Designing a Minibinder Against a Rhodospirillales Regulator: Side Chains at a Helical Site

The target is a regulator protein from Rhodospirillales, and the sequence below may be a single domain of it. The binder is a minibinder of 93 residues.

Target sequence: MTTNRDVMLVDSDRLFCAALAALLDTTVFRISAEFSNLADATNAIRQGRRPDLILLNLQSGNPEELGHLKLLRSTASQARMVVLASEMTPQVLSGALQCGADGCLNKTMSCEALQRSLHLVMLGEAVFPRGIADLLMRSAVVDEPAAPASSAAPPALGNELSKREIEILRCLLGGQSNKAIARNLNITESTVKMHFKNVMRKIRAQNRTQAAVWAIQHGISPRLSA

Starting binder sequence: SRSSRRVDQREFLDRFEEFLRARERFRRSNSADDFDRFRPVFRRFLSYFRRSADTSDKFPPGGSDDYLDFSPGTFDDLERAFNDLAREFRRRQ

Folding the sequences together gives this model.
């Protein structure tokens, strides 16, 4: 049984959309709707359209774009959402993370890597560029940490996150699956899911991407596999 | 099948990515100079695809991961989108 994935494209570049549709014609991803802006895509969702995956463009990650993206995210809560960026800037990456996107990919990445990334997203993985934590820290560098001599501490980080829960967040930032986390921490997948559920509740995150943003904002460093 | 368009995956992806990069360069600048550089890249890609698709029987049927199969008319929409872009760009100049 072939499982096709219904895809909505949101990008004003008609040639890029036609090129992407032609490329994906060889895959399970079926472009069923195209919109030139996020507002029209949001309206289509409100009128009953139910895509499995939304591929959308962010030009600069400015506040207006992010407002539209947040609205689309909340309206299409069941869809996977991937930002396609012309330039991978801290603003675009931070915006994608803050708005709950399941991935942020460069439009100029190899076509094979793009297809592989979309498959991972449909499996529930978050797909973001390597070194995302470093890139986001550089965007906050204007805020020279006065983490000065006074390390008085943020030990109340997350208030009640256990050491195990923090380690799970570190693995999440590193892009690890629940199975990989379980193996690396020598616990069961069920235990990983339980800890993750508790983490999500404690930090009030609705998805893995929001948890990743929270962790970065609170100084948690990724644990990369491999 | 003679109706399918089978092309070597690696050659196709390399040329397709070249065309996409040129498109992005033109998109950012929206200049006549970058359009004049982009147009021949697109035409070379389309010519390559047409030649490759016409010789689909040339590729052996085994090893499906080495080849891409496209439905008939897949790149007709792409060519129409390019022609529309070119027409709109000239109208604004």
């Amino acid at each position: 049984m072939t499982t096709n994935r219904d895809v909505m494209l949101v990008d004003s570049d008609r040639l890029f959309c036609a090129a992407l549709a032609a490329l994906l014609d060889t895959t399970v991803f079926r472009i069923s709707a195209e919109f030139s802006n996020l507002a029209d895509a949001t309206n289509a969702i409100r009128q009953g359209r139910r895509p499995d995956l939304i591929l959308l463009n962010l030009q600069s990650g400015n506040p207006e774009e992010l407002g539209h993206l947040k609205l689309l995210r909340s309206t299409a809560s069941q869809a996977r959402m991937v930002v396609l960026a012309s330039e991978m800037t801290p603003q675009v990456l931070s915006g994608a993370l803050q708005c709950g996107a399941d991935g942020c990919l460069n439009k100029t990445m190899s076509c094979e890597a793009l297809q592989r990334s979309l498959h991972l997203v449909m499996l529930g993985e978050a797909v973001f560029p390597r070194g995302i934590a470093d890139l986001l820290m550089r965007s906050a560098v204007v805020d020279e940490p006065a983490a000065p001599a006074s390390s008085a501490a943020p030990p109340a980080l997350g208030n009640e996150l256990s050491k195990r829960e923090i380690e799970i967040l570190r693995c999440l930032l590193g892009g690890q699956s629940n199975k990989a986390i379980a193996r690396n921490l020598n616990i069961t997948e069920s235990t990983v899911k339980m800890h993750f559920k508790n983490v999500m509740r404690k930090i009030r995150a609705q998805n893995r991407t929001q948890a990743a943003v929270w962790a970065i904002q609170h100084g948690i460093s990724p644990r990369l596999s491999a | 099948s003679r109706s399918s368009r089978r092309v070597d995956q690696r050659e196709f992806l390399d040329r397709f990515e070249e065309f996409l990069r040129a498109r992005e360069r033109f998109r950012r600048s929206n200049s006549a100079d970058d359009f004049d550089r982009f147009r021949p890249v697109f035409r070379r890609f389309l010519s390559y695809f047409r030649r490759s698709a016409d010789t689909s029987d040339k590729f052996p049927p085994g090893g499906s991961d080495d080849y891409l199969d496209f439905s008939p008319g897949t790149f007709d929409d792409l060519e129409r989108a390019f022609n529309d872009l070119a027409r709109e760009f000239r109208r604004r100049q």

The structures here are models, and every statement about better or worse binding comes from computed interface scores, not from laboratory measurement.

The site on the target has two characters. One part is a helix whose exposed face is mostly greasy and finely contoured: Leu15, Phe16, Ala18, Ala19, Ala22, Leu23 and Thr26. The other is a more polar rim, made of Asp13, Ser86, Glu87, Lys107, Thr108, Ser110 and Glu112, with Cys111 beside the greasy part. The starting binder meets this surface mainly with two helices. On its first helix, Leu13, Phe16 and Phe19 supply greasy contacts, while Glu17, Arg23, Glu24, Arg27 and Arg28 face the polar rim. On its third helix, Thr74, Phe75, Leu78, Ala81 and Phe82 lie along the target's helix. Phe38, Leu68, Phe70 and Ser71 complete the contact.

The first variant combines Arg5Tyr, in a strand near the start of the binder, with Gly62Glu, in a loop. The predicted effect is positive, and both mutations are carried forward. Neither position has a steady contact with the target before or after the change. The one recorded difference at the interface is a loss: the side chain of binder Ser71 no longer hydrogen-bonds to target Asp25. The contacts therefore do not explain the gain, and the two mutations cannot be separated.

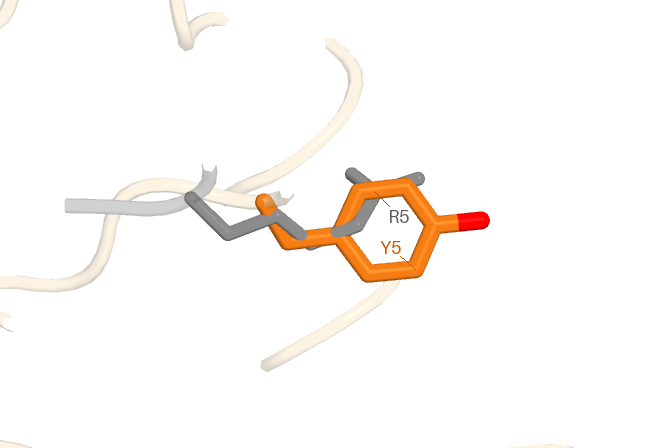
Arg5Tyr on the binder, with the old side chain in gray and the new one in orange; target residues would be blue, but none is close enough to be drawn. The close-ups each come from a single predicted structure, whose polar contacts are dashed; the text counts only contacts that most of the models share.

The next variant makes a single change, Leu20Ile, in the middle of the binder's first helix. Predicted affinity increases by a large margin, and Ile20 joins the best design so far. Leu20 makes only marginal contact with target Phe16, Ala19 and Lys107, whereas Ile20 sits firmly against Phe16 and Thr108. Binder Arg23 gives up its contact with target Leu15 in the process. Leucine and isoleucine are equally greasy and equal in size, so the likely benefit is one of shape: the branch sits closer to the backbone and seems to suit this spot better.

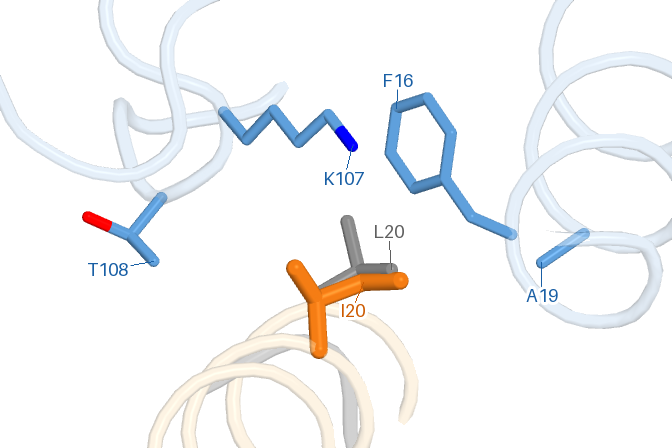
Leu20Ile on the binder, with target residues Phe16, Ala19, Lys107 and Thr108.

Three mutations come together in the following variant: Leu13Met and Arg27Pro on the first helix, and Leu78Phe on the third. The predicted effect is strongly negative, so none is kept. Met13 still touches target Cys111, and Phe78 still covers Ala18 and Ala19 while adding Leu15. Pro27, however, loses the hydrogen bond that Arg27 makes to target Ser86. Proline fits poorly inside a helix, which may be part of the trouble, but the three changes are not tested apart here.

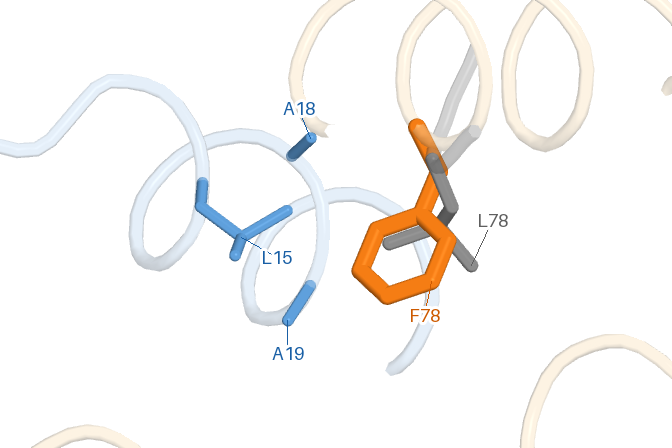
Leu78Phe on the binder, with target residues Leu15, Ala18 and Ala19.

Another triple variant carries Leu13Lys, Glu17Asp and Leu78Ile. Predicted affinity decreases greatly, and the best design so far stands. The model no longer places the binder reliably, so the new side chains have no contacts that can be trusted. In the design being altered, Leu13 lies against target Cys111, Glu17 touches Ser110 and Cys111 and hydrogen-bonds to the backbone of Cys111, and Leu78 covers Ala18 and Ala19. Lysine puts a charge where a greasy side chain had been, a plausible source of harm, though the shares of the three mutations remain unknown.

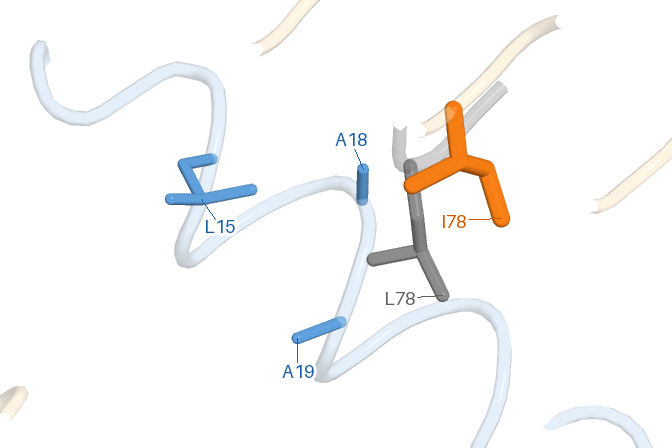
Leu78Ile on the binder, laid onto the earlier design's pose, with target residues Leu15, Ala18 and Ala19.

Next come Phe16Tyr, Glu17Phe and Glu24Ser, all on the first helix. The predicted effect is negative, and large; the mutations are dropped. Again the binder has no dependable placement. Before the change, Phe16 fills a greasy area formed by target Ala19, Leu23 and Cys111, Glu17 holds the backbone of Cys111, and Glu24 hydrogen-bonds to Ser86 while lying against Lys107 and Thr108. Replacing Glu17 with phenylalanine removes a side chain able to make that polar link, which probably contributes, but no single mutation can be blamed.

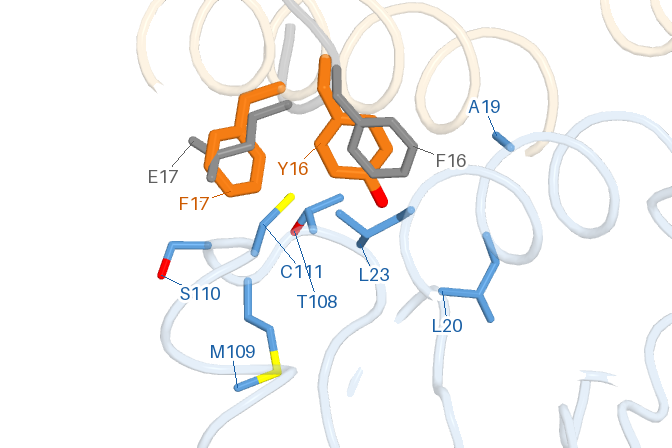
Phe16Tyr and Glu17Phe on the binder, laid onto the earlier design's pose, with target residues Ala19, Leu20, Leu23, Thr108, Met109, Ser110 and Cys111.

A double variant pairs Glu17Phe with Leu78Phe. Here too predicted affinity falls sharply, and neither mutation is retained. The modelled complex is not trustworthy, so what Phe17 and Phe78 do at the interface is unknown. What is put at risk is clear: the hydrogen bond from Glu17 to the backbone of target Cys111, and the close fit of Leu78 over Ala18 and Ala19. Both mutations have now appeared in other losing combinations, but never alone. A bulky, greasy ring at position 17 cannot replace the acid's hydrogen bond, and this may be one cause.

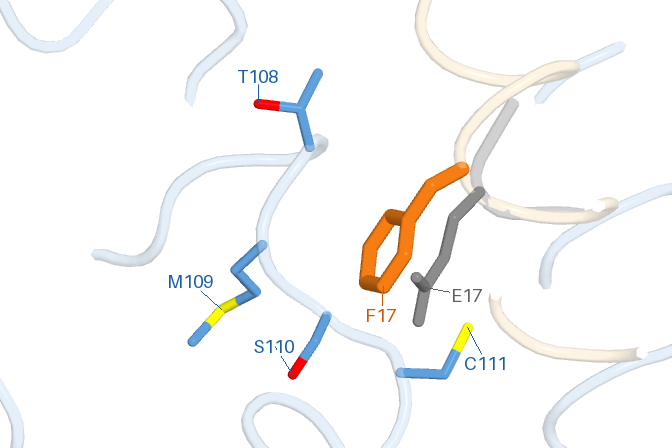
Glu17Phe on the binder, laid onto the earlier design's pose, with target residues Thr108, Met109, Ser110 and Cys111.

The following variant has Phe16His and Arg23His on the first helix, with Thr55Ala on the second. Its predicted effect is strongly negative, and all three mutations are set aside. The binder shifts on the target. His16 has none of Phe16's contacts with Ala19, Leu23 and Cys111, and His23 has lost Arg23's salt bridge with Asp13. Glu17 also loses its hold on Cys111, and Ile20 its contact with Thr108. Histidine is more polar than phenylalanine and so a likely poor match for the greasy area, although the mutations act together. Position 55 touches nothing on the target in either form.

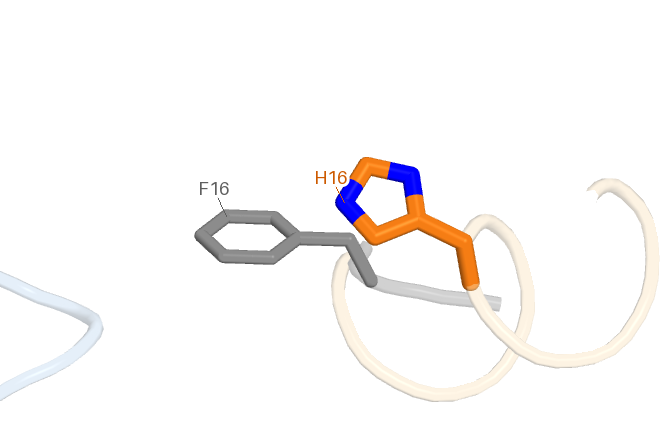
Phe16His on the binder, with the old binder laid onto the new pose; no target residue is close enough to be drawn.

Phe82Lys is tested alone, near the end of the third helix. Predicted affinity decreases by a large margin, so Phe82 stays. In the best design so far, Phe82 lies against target Leu15; with lysine, the model finds no placement it can support. Since nothing else changes, the loss belongs to this mutation. The simplest inference is that a charged side chain is a poor partner for a greasy leucine.

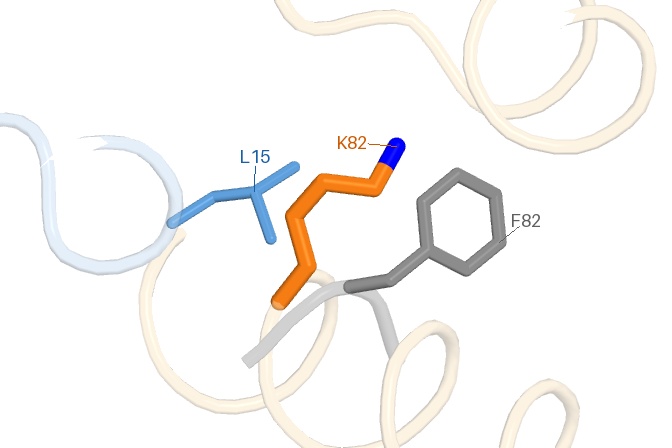
Phe82Lys on the binder, laid onto the earlier design's pose, with target residue Leu15.

Four mutations make up the next variant: Ser4Leu, Arg23Asn, Ser47Arg and Leu78Val. The predicted effect is positive, and all four enter the best design so far. Asn23 exchanges the salt bridge with target Asp13 for a hydrogen bond to the same residue. Val78 keeps the contacts with Ala18 and Ala19. Leu4 and Arg47 touch nothing on the target, and Arg27 loses its hydrogen bond to Ser86. Valine is smaller than leucine but still greasy, which may suit the small alanines beneath it; how much each mutation gives is not resolved.

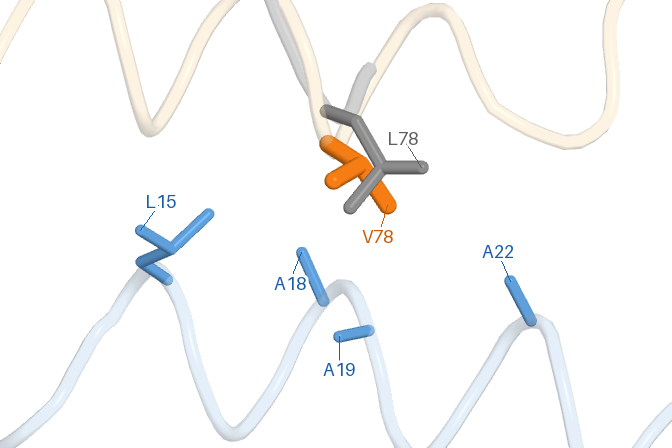
Leu78Val on the binder, with target residues Leu15, Ala18, Ala19 and Ala22.

Ser3Glu follows as a single mutation in the loop at the binder's start. Predicted affinity is essentially unchanged, and serine is kept. Neither side chain has a steady contact with the target, so a near-zero effect is consistent with the model.

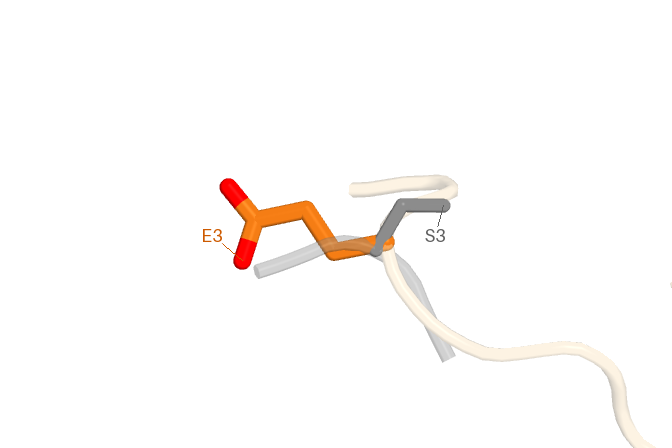
Ser3Glu on the binder; no target residue is close enough to be drawn.

The next variant brings Phe16Leu, Glu17Lys and Glu24Tyr on the first helix, plus Asp77Ile on the third. A large decrease in predicted affinity results, and none of the four is adopted. The pose is unreliable. Phe16, Glu17 and Glu24 are all established contact residues, while Asp77 only grazes target Ala18. Glu17Lys reverses a charge and Glu24Tyr removes one near Lys107, so lost polar pairing is a reasonable suspect, but the combination hides the individual effects.

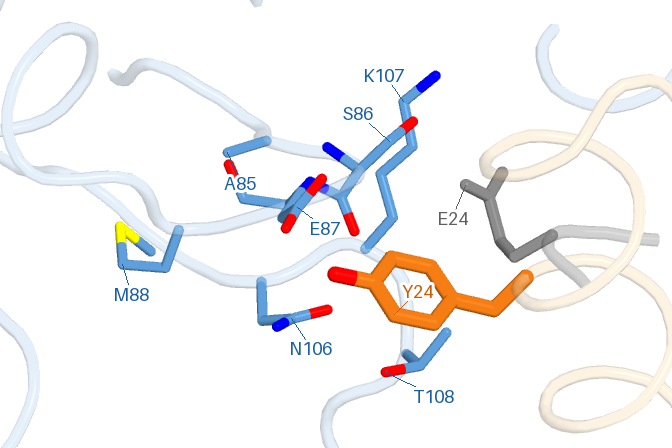
Glu24Tyr on the binder, laid onto the earlier design's pose, with target residues Ala85, Ser86, Glu87, Met88, Asn106, Lys107 and Thr108.

Phe70Asn, in the binder's second strand, is again a lone mutation. The predicted effect is negative and large, and Phe70 remains. Phenylalanine rests against target Thr26; asparagine makes only glancing contact with Ala22, Asp25 and Thr26. Farther away, binder Arg28 loses its hydrogen bond to the backbone of Ser86. The smaller, polar side chain probably cannot replace the surface that the aromatic ring covers.

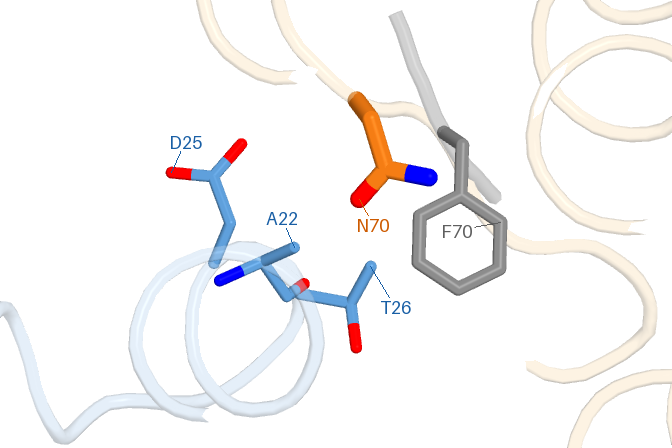
Phe70Asn on the binder, with target residues Ala22, Asp25 and Thr26.

Phe49Leu and Arg51Asp, on the second helix, are joined by Lys58Arg in the loop after it. Predicted affinity increases, and the three mutations are carried forward together. None of these positions has a steady contact with the target, before or after. The contacts give no reason for the gain and no way to divide it among the three.

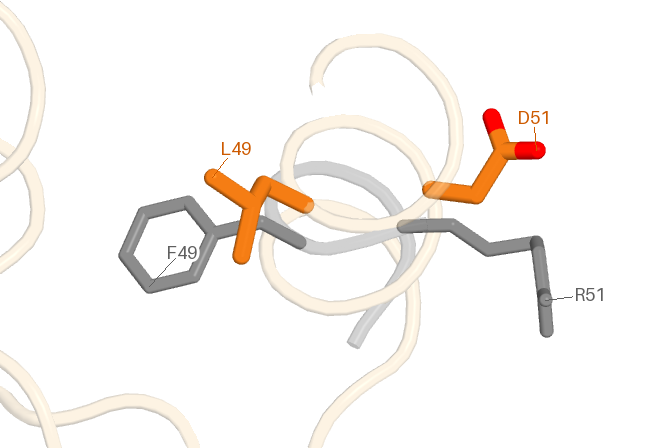
Phe49Leu and Arg51Asp on the binder; no target residue is close enough to be drawn.

Asp14Arg then reverses a charge on the first helix. The predicted effect is neutral, and Asp14 is retained. Although its neighbor Leu13 touches the target, position 14 does not, with either side chain. That fits the lack of any clear response.

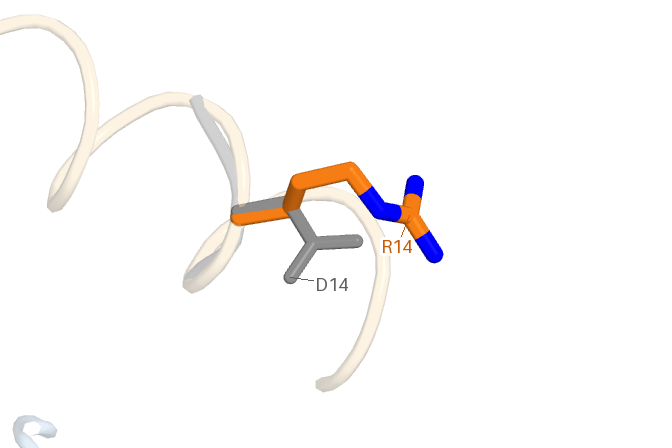
Asp14Arg on the binder; no target residue is close enough to be drawn.

A four-part variant contains Leu13Met, Phe16Val, Asp69Met and Ala81Trp. Predicted affinity drops heavily, and the best design so far is unaltered. No reliable pose emerges. Beforehand, Leu13 touches target Cys111 and Glu112, Phe16 covers Ala19, Leu23 and Cys111, Asp69 brushes Thr26, and Ala81 lies close against Leu15. Tryptophan is far larger than alanine and may not fit in that close contact, yet the other three mutations could matter as much.

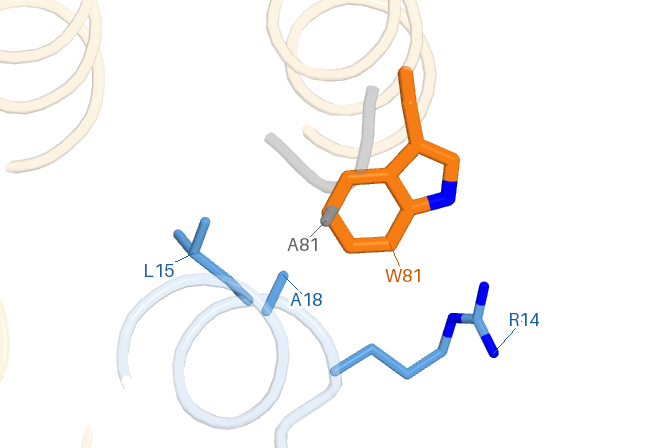
Ala81Trp on the binder, laid onto the earlier design's pose, with target residues Arg14, Leu15 and Ala18.

Asp14Arg returns, now paired with Gly63Pro in a loop. Predicted affinity holds level, and neither mutation is taken up. Both positions are free of steady target contact throughout, in keeping with the flat result.

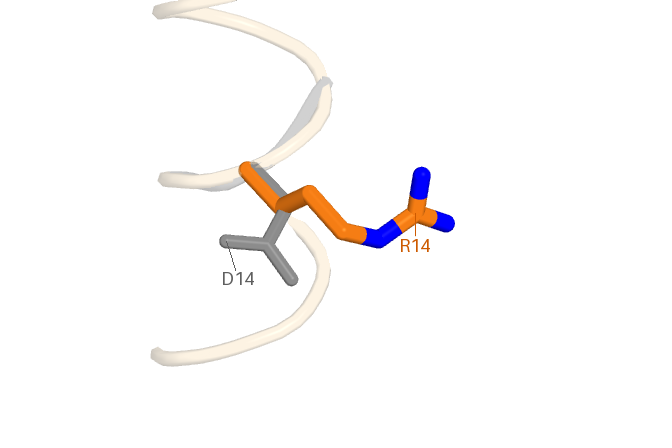
Asp14Arg on the binder; no target residue is close enough to be drawn.

Thr55Phe, on the second helix, is combined with Phe59Asn in the following loop. The predicted effect is negligible, and both original residues stay. Neither position reaches the target in either form, so the interface offers no reason to expect much change.

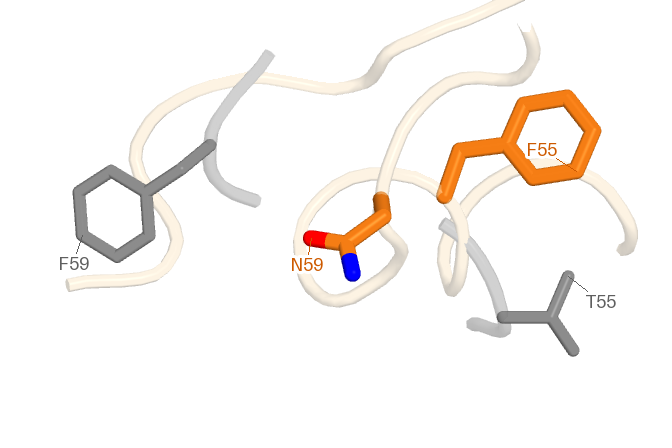
Thr55Phe and Phe59Asn on the binder, with the old binder laid onto the new pose; no target residue is close enough to be drawn.

The overall best is therefore the variant that added Phe49Leu, Arg51Asp and Lys58Arg to the earlier gains: Arg5Tyr, Gly62Glu, Leu20Ile, Ser4Leu, Arg23Asn, Ser47Arg and Leu78Val. Its predicted improvement over the start is large, and its interface is modelled with confidence.

Final binder sequence: SRSLYRVDQREFLDRFEEFIRANERFRRSNSADDFDRFRPVFRRFLRYLRDSADTSDRFPPEGSDDYLDFSPGTFDDVERAFNDLAREFRRRQ

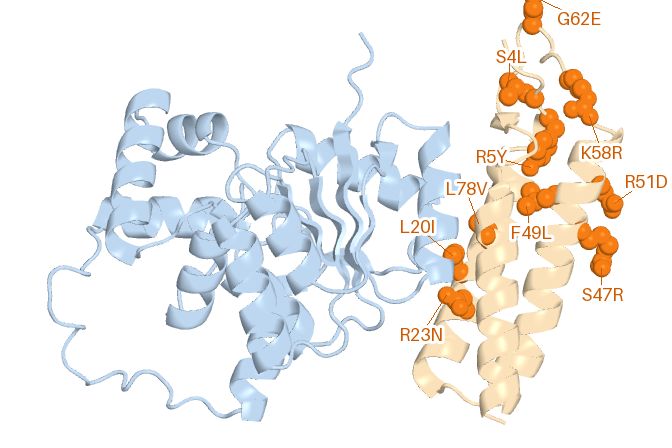
The whole final complex, with the target in pale blue, the binder in pale orange, and the side chains that differ from the start as orange spheres.

For this target, the predictions favor a binder that matches greasy to greasy along the helix and keeps polar groups at the rim. The clearest evidence comes from single mutations: isoleucine is preferred to leucine at position 20, and the aromatic residues Phe70 and Phe82 should not give way to asparagine and lysine, respectively. Leu13 and Phe16 supply greasy contacts near Cys111. Every replacement tried at either position sits in a losing combination, so keeping both is prudent rather than proven. Position 78 wants a greasy side chain that suits Ala18 and Ala19; valine belongs to a gaining variant, while phenylalanine and isoleucine appear only in losing ones. Ala81, against Leu15, is best kept small, again with the doubt that tryptophan was never tested alone.

At the rim, Glu17 is worth preserving for its hydrogen bond to the backbone of Cys111, and Glu24 for its links to Ser86 and Lys107, although their replacements were always tested in company. Asn23 serves Asp13 through a hydrogen bond, and Arg27 forms a salt bridge with Asp13 in the final model. Proline at position 27 is a poor prospect within the helix. Away from the contact surface, Ser3Glu and Asp14Arg change little, but other distant mutations accompany gains that the contacts cannot explain. Such positions are open to exploration, with no side-chain rule yet to guide the choice.